The target was an RGS domain-containing protein from Percomorphaceae, possibly just one domain of it.

Target sequence: MFPLKIIFGFYWIQLEVLTWAQSLEVLLTNDYGLALFRHFLRSEFSEENLDFWLAVERFKRTRHLSKMAARAEKIYDEFVSTTAARQVNVDSSVREMTNQNLHLGANPASFQLAQDQIFGLMETDSYPRFLRSHLYTQLANQGT

Starting minibinder sequence: SENIAIILELRKEIEKLLAEDTPENNKKLKEALKEVKAVIESSPEPSKEQKDLVNYIESKLKQRLHSARKSGDESKIDLTKLLLEDVEEAKRMV

Modelled complex:
């Protein structure tokens, strides 16, 4: 039925794909899982949530404090501002606190509240829909 | 300019159509999006007003989509996604 090479290849891919259902964190830390989830979010018109989350992760790894203010301003203007072109759906209180945090001086925690809210939104809404999607279930059930 | 005046008039109409999620308003909104695309297509270069209008429509429809998903209203989800496809086309034009 299945060539030995195909069985081994699909078995390893399927095992990795199945681990993505353990948590959103596992999905986002796998390069293939991340790319697939981004594609799903694109088709669902919510890719900005992932892109914001990733931008904050990169921002946290900023080594030079002198660069943090400019990088924070770019993230705020693109994703958080009421006029942002790719605005993420954070509460107005979270948006205001983020703005205040940045005025006090950008630091690695400047976006933590907003990032946590967006992660929670993906975890409770987009992620369960991804796990039920044709995109994921085809891969998870492939070869069985 | 004349194209700017047209876009600002369309914005006022679209704001009214987005204020109430009814089948009639959604049908009119789909027609208004065709008009927005036509104005953008006939313009020699994108204007700030065109970009602002398209971004405004997208923002409102994404908020609507978020609400529809929370309520589990599949027909509203489907309709809103179709409208967002039209908005994405307009975004590529500006």
């Amino acid at each position: 039925m299945f060539p030995l090479k195909i069985i081994f290849g699909f078995y390893w891919i399927q095992l990795e794909v199945l681990t993505w259902a353990q948590s959103l964190e596992v999905l986002l830390t796998n390069d293939y899982g991340l790319a697939l989830f981004r594609h799903f979010l694109r088709s669902e018109f919510s890719e900005e949530n992932l892109d914001f989350w990733l931008a904050v992760e990169r921002f946290k790894r900023t080594r030079h404090l002198s660069k943090m203010a400019a990088r924070a301003e770019k993230i705020y203007d693109e994703f958080v501002s009421t006029t942002a072109a790719r605005q993420v759906n954070v509460d107005s209180s979270v948006r205001e606190m983020t703005n205040q945090n940045l005025h006090l001086g950008a630091n690695p925690a400047s976006f933590q509240l907003a990032q946590d809210q967006i992660f929670g939104l993906m975890e409770t809404d987009s992620y369960p829909r991804f796990l039920r999607s044709h995109l994921y279930t085809q891969l998870a059930n492939q070869g069985t | 300019s004349e194209n700017i005046a047209i876009i600002l008039e369309l914005r006022k109409e679209i704001e009214k159509l987005l204020a109430e999620d009814t089948p009639e308003n959604n049908k009119k909104l789909k027609e208004a999006l065709k008009e927005v695309k036509a104005v953008i297509e006939s313009s020699p270069e994108p204007s700030k007003e065109q970009k602002d209008l398209v971004n405004y429509i997208e923002s409102k429809l994404k908020q609507r989509l978020h609400s529809a998903r929370k309520s589990g209203d599949e027909s509203k989800i489907d309709l809103t996604k179709l409208l967002l496809e039209d908005v994405e086309e307009a975004k590529r034009m500006v």

Nothing here was measured; every structure and every effect on binding is a computed prediction.

The first round changed K to Y at position 62, in the binder's third helix. The lysine lay against the target's F45 and E48, forming a salt bridge with the latter. The variant ranked far lower than the starting design, which remained the reference, meaning the best design so far. It could not be placed reliably on the target. Tyrosine has no positive charge to offer E48, and losing that pairing probably hurt.

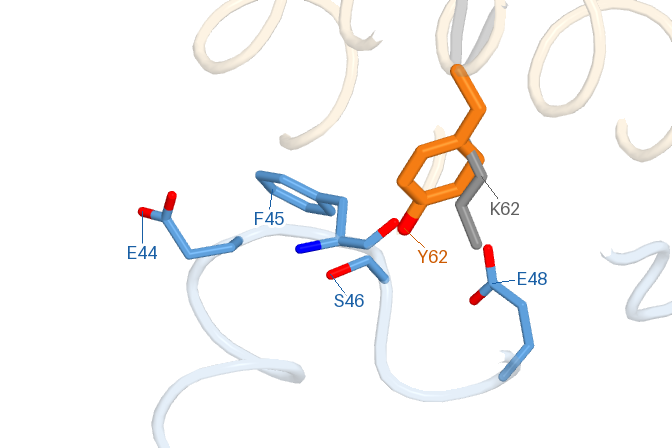
K to Y at binder position 62, overlaid on the reference pose, with the old side chain gray, the new one orange, and target E44, F45, S46 and E48 blue. Only one of the repeated predictions is pictured each time, with dashes for its possible hydrogen bonds; only those that persist from model to model count as bonds in the text.

Round two changed R to N at position 69, in the same helix. The arginine touched the target's E44 and the like-charged R129, and held E44 through both a salt bridge and a hydrogen bond to its backbone. This design came out far behind in the prediction, with no dependable binding arrangement. Asparagine, short and neutral, presumably could not reproduce that double hold.

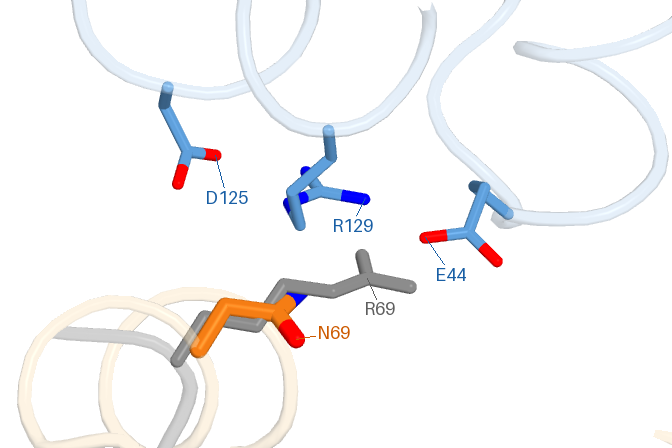
R to N at binder position 69, overlaid on the reference pose, with target E44, D125 and R129.

Next came E to K at position 85, in the fourth helix, where the glutamate only grazed the target's F45. The ranking hardly moved, and the reference stayed. Lysine grazed F45 too, suggesting that charge mattered little at this edge of the interface.

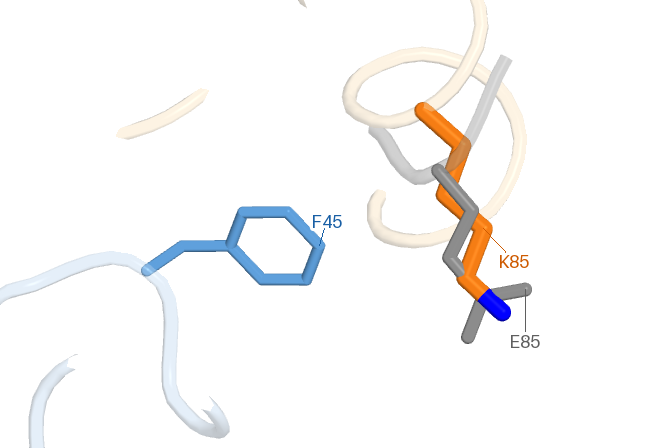
E to K at binder position 85, beside target F45.

Round four changed L to M at position 84, a fourth-helix leucine that rested on the target's F45. The result was expected to be a weaker binder, and its placement was uncertain. Methionine is also hydrophobic, but its flexible, unbranched chain may have fitted the aromatic ring less well.

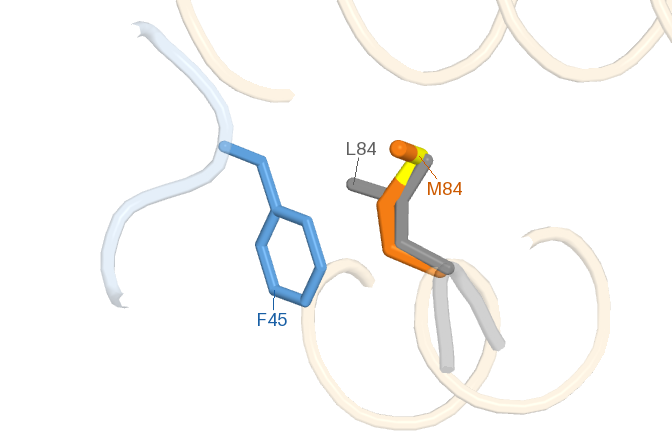
L to M at binder position 84, beside target F45.

In round five the change was E to K at position 41, in the binder's second helix, where the glutamate had no lasting contact with the target. The variant ranked about level with the reference and was not kept. The lysine found no steady partner either, which likely explains why the charge reversal was tolerated.

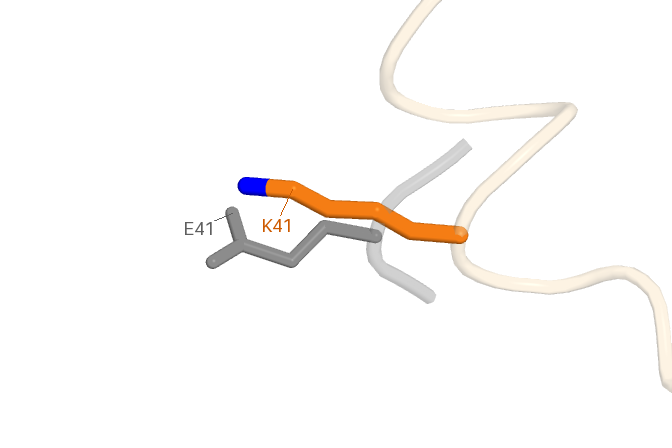
E to K at binder position 41, with no target residue near enough to draw.

Round six returned to the leucine against the target's F45, changing L to Y at position 84. It ranked far lower, and no trustworthy complex emerged. A larger, rigid ring with a polar hydroxyl may have been hard to accommodate in the space leucine filled.

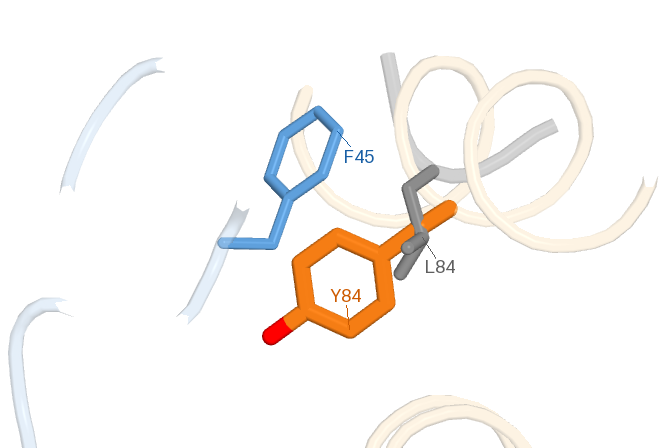
L to Y at binder position 84, beside target F45.

Round seven changed H to M at position 66, where the third-helix histidine leaned on the target's L121. The prediction put this variant behind the reference and left its position on the target unsettled. Methionine might seem a natural partner for a leucine, but histidine's flat shape or polarity may have suited the surroundings better.

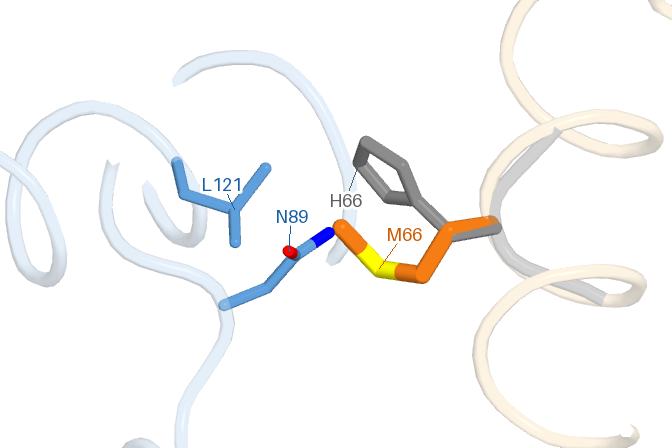
H to M at binder position 66, overlaid on the reference pose, with target N89 and L121.

Then came R to E at position 69, replacing the arginine that held the target's E44 by both side chain and backbone. A much weaker binder was expected, and its contacts could not be assigned with confidence. Glutamate could in principle have paired with the target's R129, but losing the hold on E44 and facing its negative charge probably counted for more.

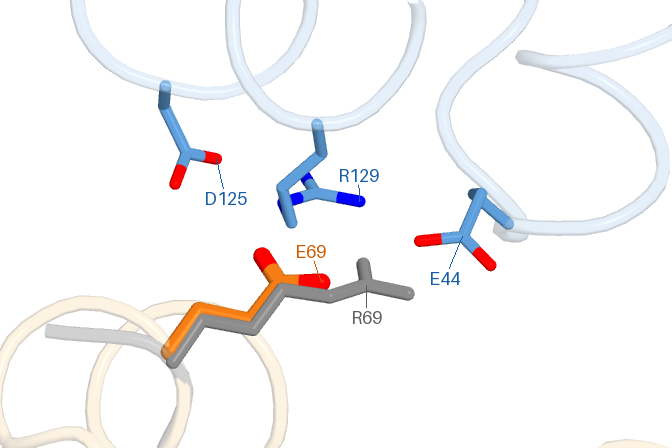
R to E at binder position 69, overlaid on the reference pose, with target E44, D125 and R129.

Round nine changed E to L at position 85, the glutamate at the fringe of the target's F45. The two designs came out about even in the prediction, so glutamate stayed. Leucine did settle against F45, yet the added hydrophobic contact brought no evident benefit.

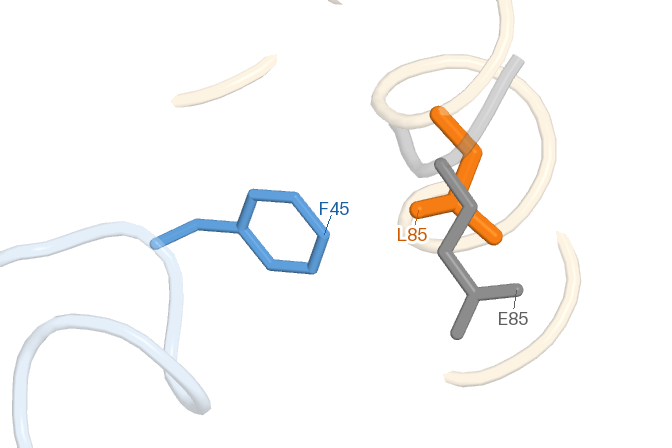
E to L at binder position 85, beside target F45.

Round ten changed R to K at position 69, again at the arginine bonded to the target's E44. This variant ranked far below the reference and had no convincing placement. Positive charge alone was apparently insufficient. Arginine's longer reach and flat guanidinium group, with its several hydrogen-bond donors, were likely what suited this site.

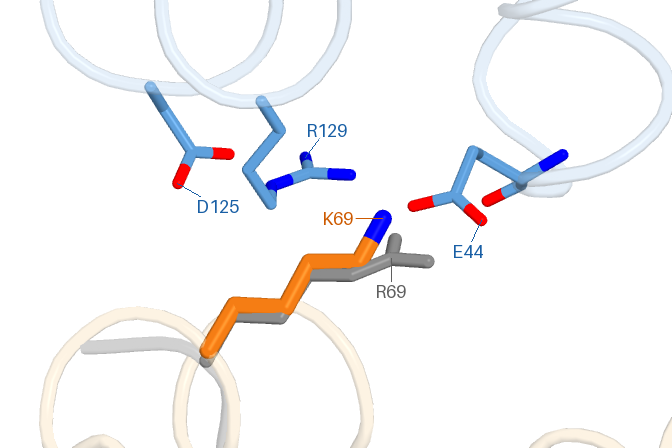
R to K at binder position 69, overlaid on the reference pose, with target E44, D125 and R129.

In round eleven the change was K to S at position 81, in the fourth helix. That lysine made a salt bridge with the target's E44 and lay along F45. The design came out far behind in the prediction, with its binding geometry unresolved. Serine was probably too short to reach either partner, though this round could not tell which loss mattered more.

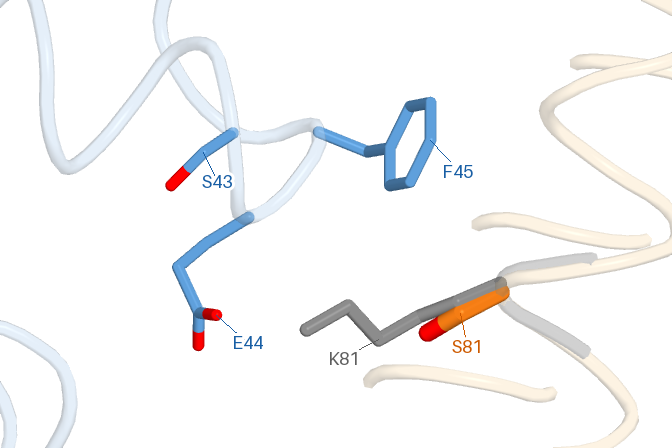
K to S at binder position 81, overlaid on the reference pose, with target S43, E44 and F45.

Round twelve changed K to A at position 27, a second-helix residue with no persistent target contact. It ranked lower, and the binder could no longer be positioned with confidence. The interface contacts did not explain this result.

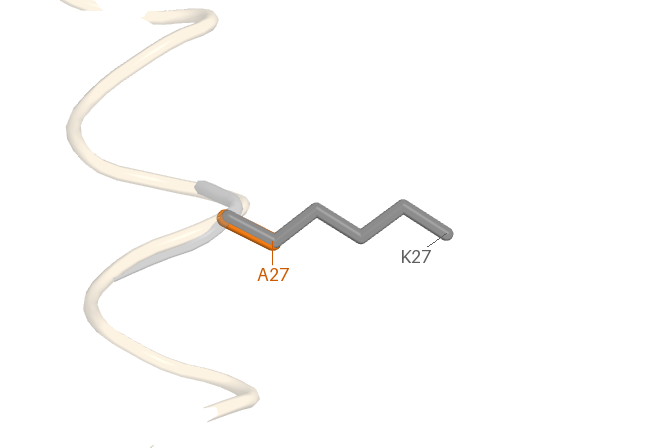
K to A at binder position 27, overlaid on the reference pose, with no target residue near enough to draw.

Round thirteen changed R to D at position 69, where arginine engaged the target's E44 next to R129. The variant was expected to be a far weaker binder, and no reliable complex was found. Aspartate likely combined too little reach with a charge that repelled E44.

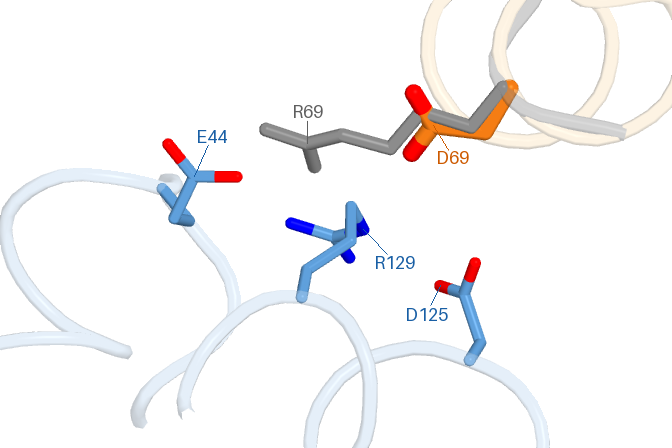
R to D at binder position 69, overlaid on the reference pose, with target E44, D125 and R129.

Round fourteen changed S to A at position 59, in the third helix, where serine just brushed the target's Q87. This design ranked higher and became the reference. Alanine also made only glancing contact with Q87. Elsewhere, the binder's H66 came to rest on the target's D125, while its K81 lost the salt bridge to the target's E44. Alanine favors helices and is less costly to bury than serine, so it may have helped this helix settle, although the local contact gave no clear explanation.

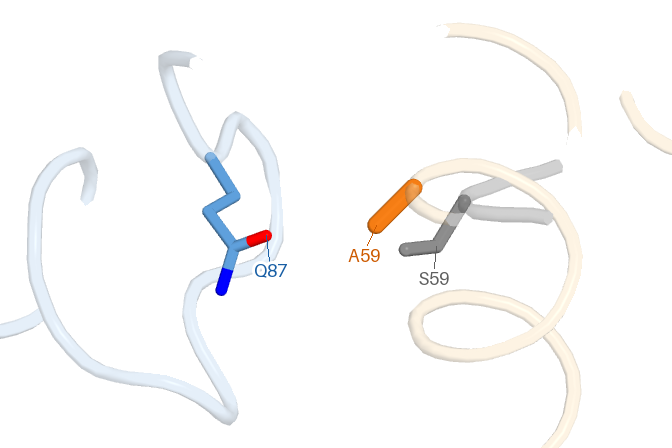
S to A at binder position 59, beside target Q87.

With A59 carried forward, round fifteen changed E to N at position 58, a third-helix glutamate that scarcely reached the target's A85. The variant came out far ahead in the prediction and took over as the reference. Asparagine's own contact with A85 was still faint, but the binder's N55, a turn away, gained a hydrogen bond to the backbone of the target's T83. Removing a negative charge and shortening the side chain plausibly let the helix sit better against this target loop.

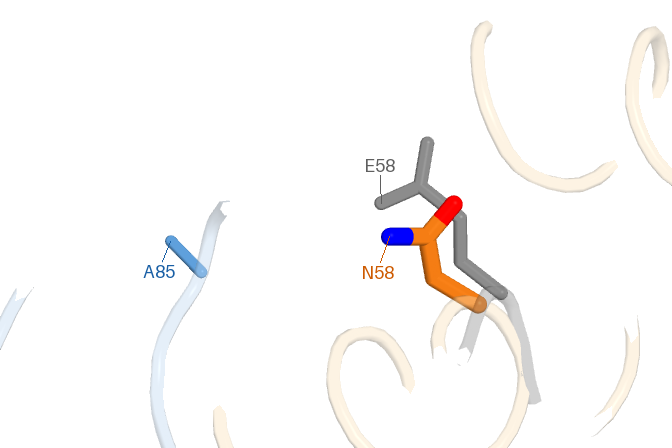
E to N at binder position 58, beside target A85.

Round sixteen changed K to M at position 62, where the lysine still touched the target's F45 and paired with E48. It ranked far lower than the new reference, without a credible bound arrangement. Methionine keeps a long, flexible chain but drops the charge. Taken with the tyrosine result, this pointed to the salt bridge with E48 as an important part of lysine's role.

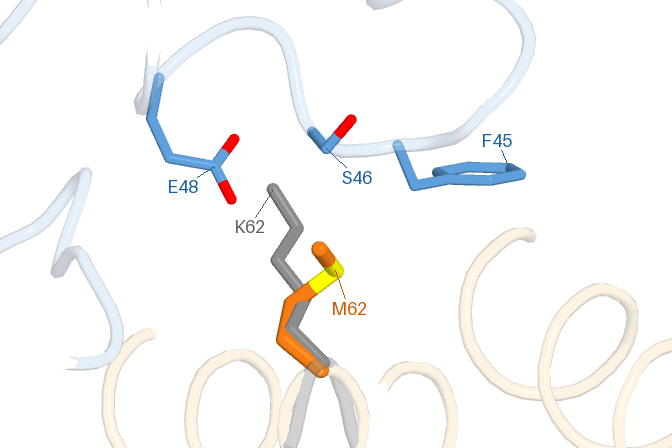
K to M at binder position 62, overlaid on the reference pose, with target F45, S46 and E48.

Round seventeen changed A to S at position 59, restoring the starting residue where alanine by now sat snugly against the target's Q87. The result was expected to be a much weaker binder, so alanine stayed. Serine did form a hydrogen bond to Q87. That bond may not have repaid the cost of taking water away from the hydroxyl and giving up alanine's preference for a helix.

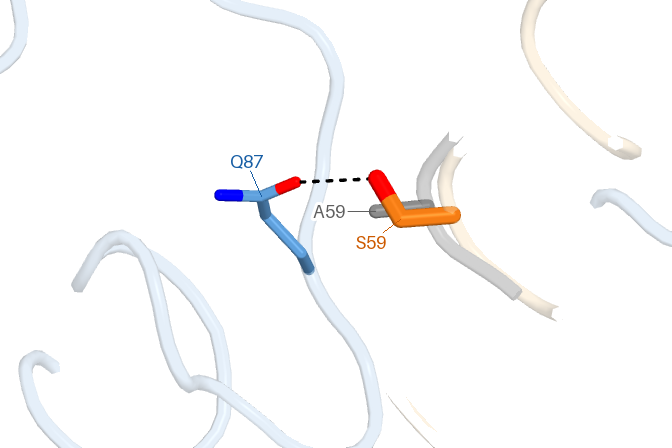
A to S at binder position 59, beside target Q87.

In round eighteen the change was K to Q at position 91, in the fourth helix, where lysine donated a hydrogen bond to the backbone of the target's A85. The variant ranked higher and was adopted as the reference. Glutamine kept that bond, and the binder's N58 gained its own to the A85 backbone. A neutral amide may have shared this stretch of loop with N58 more easily than a charged amine could.

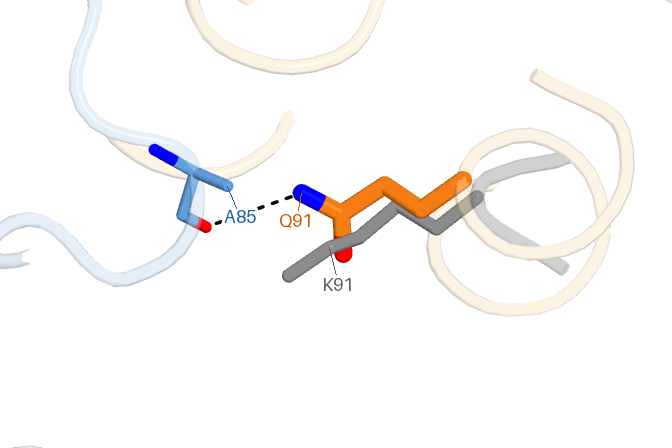
K to Q at binder position 91, beside target A85.

Round nineteen changed L to A at position 84, where leucine still pressed on the target's F45. This design fell far behind in the prediction and was set aside. Alanine remained in contact with F45, and the binder's R69 regained a salt bridge with the target's E44 that the reference lacked, but N58 lost its bond to the target's A85. Alanine probably covered too little of the ring. With methionine and tyrosine also ranking lower, both the size and the shape of leucine seemed to matter.

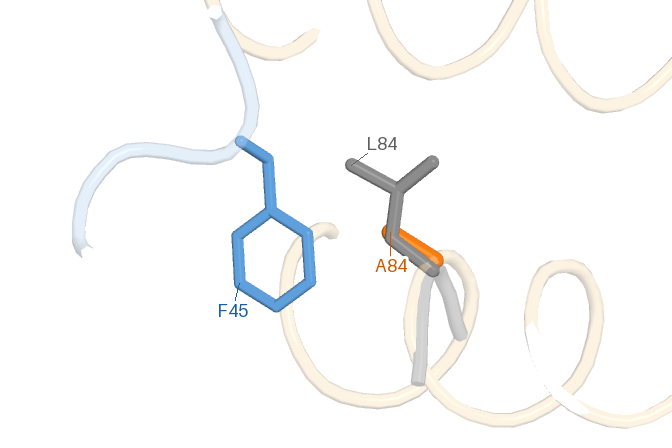
L to A at binder position 84, beside target F45.

The best design overall was the one from round eighteen, which ranked far higher than the start and had a confidently predicted interface. It carried E to N at position 58, S to A at position 59 and K to Q at position 91.

Final sequence: SENIAIILELRKEIEKLLAEDTPENNKKLKEALKEVKAVIESSPEPSKEQKDLVNYINAKLKQRLHSARKSGDESKIDLTKLLLEDVEEAQRMV

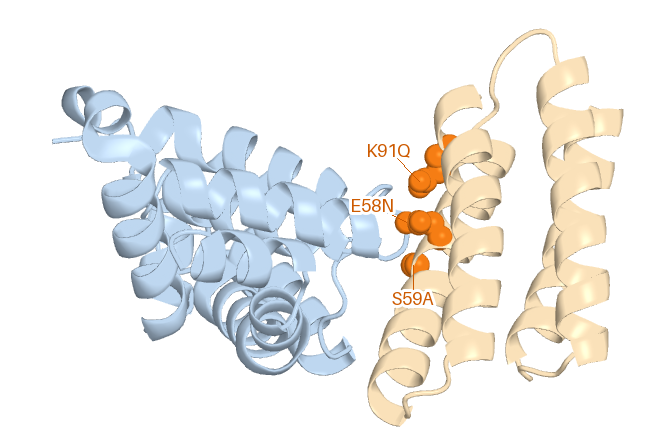
The whole final complex, with the target pale blue, the binder pale orange, and the changed binder side chains N58, A59 and Q91 as orange spheres.

Taken together, the predictions favored a binder whose third and fourth helices surrounded the target's F45 with L65, L84 and the side chains of K62, K81, E85 and E88. They preferred leucine at 84, a long side chain such as lysine at 81, a positive lysine at 62 for the target's E48, and histidine at 66, which ended up against the target's D125. At 69 they favored arginine, whose hydrogen bond to the backbone of the target's E44 persisted in the best design even though the salt bridges to E44 did not.

Along the target loop from T83 to Q87, they favored neutral binder residues: amides at 55, 58 and 91 to hydrogen-bond with the backbone, and a small, nonpolar alanine at 59. Binder positions 41 and 85 tolerated the changes tried, while 55, 65 and 88 were never varied, so their roles rested on modelled contacts alone. The predictions argued against removing the charge at 62, replacing arginine at 69 even with lysine, shortening 81, reshaping 84, or placing glutamate at 58, serine at 59, methionine at 66 or, for reasons unexplained, alanine at 27.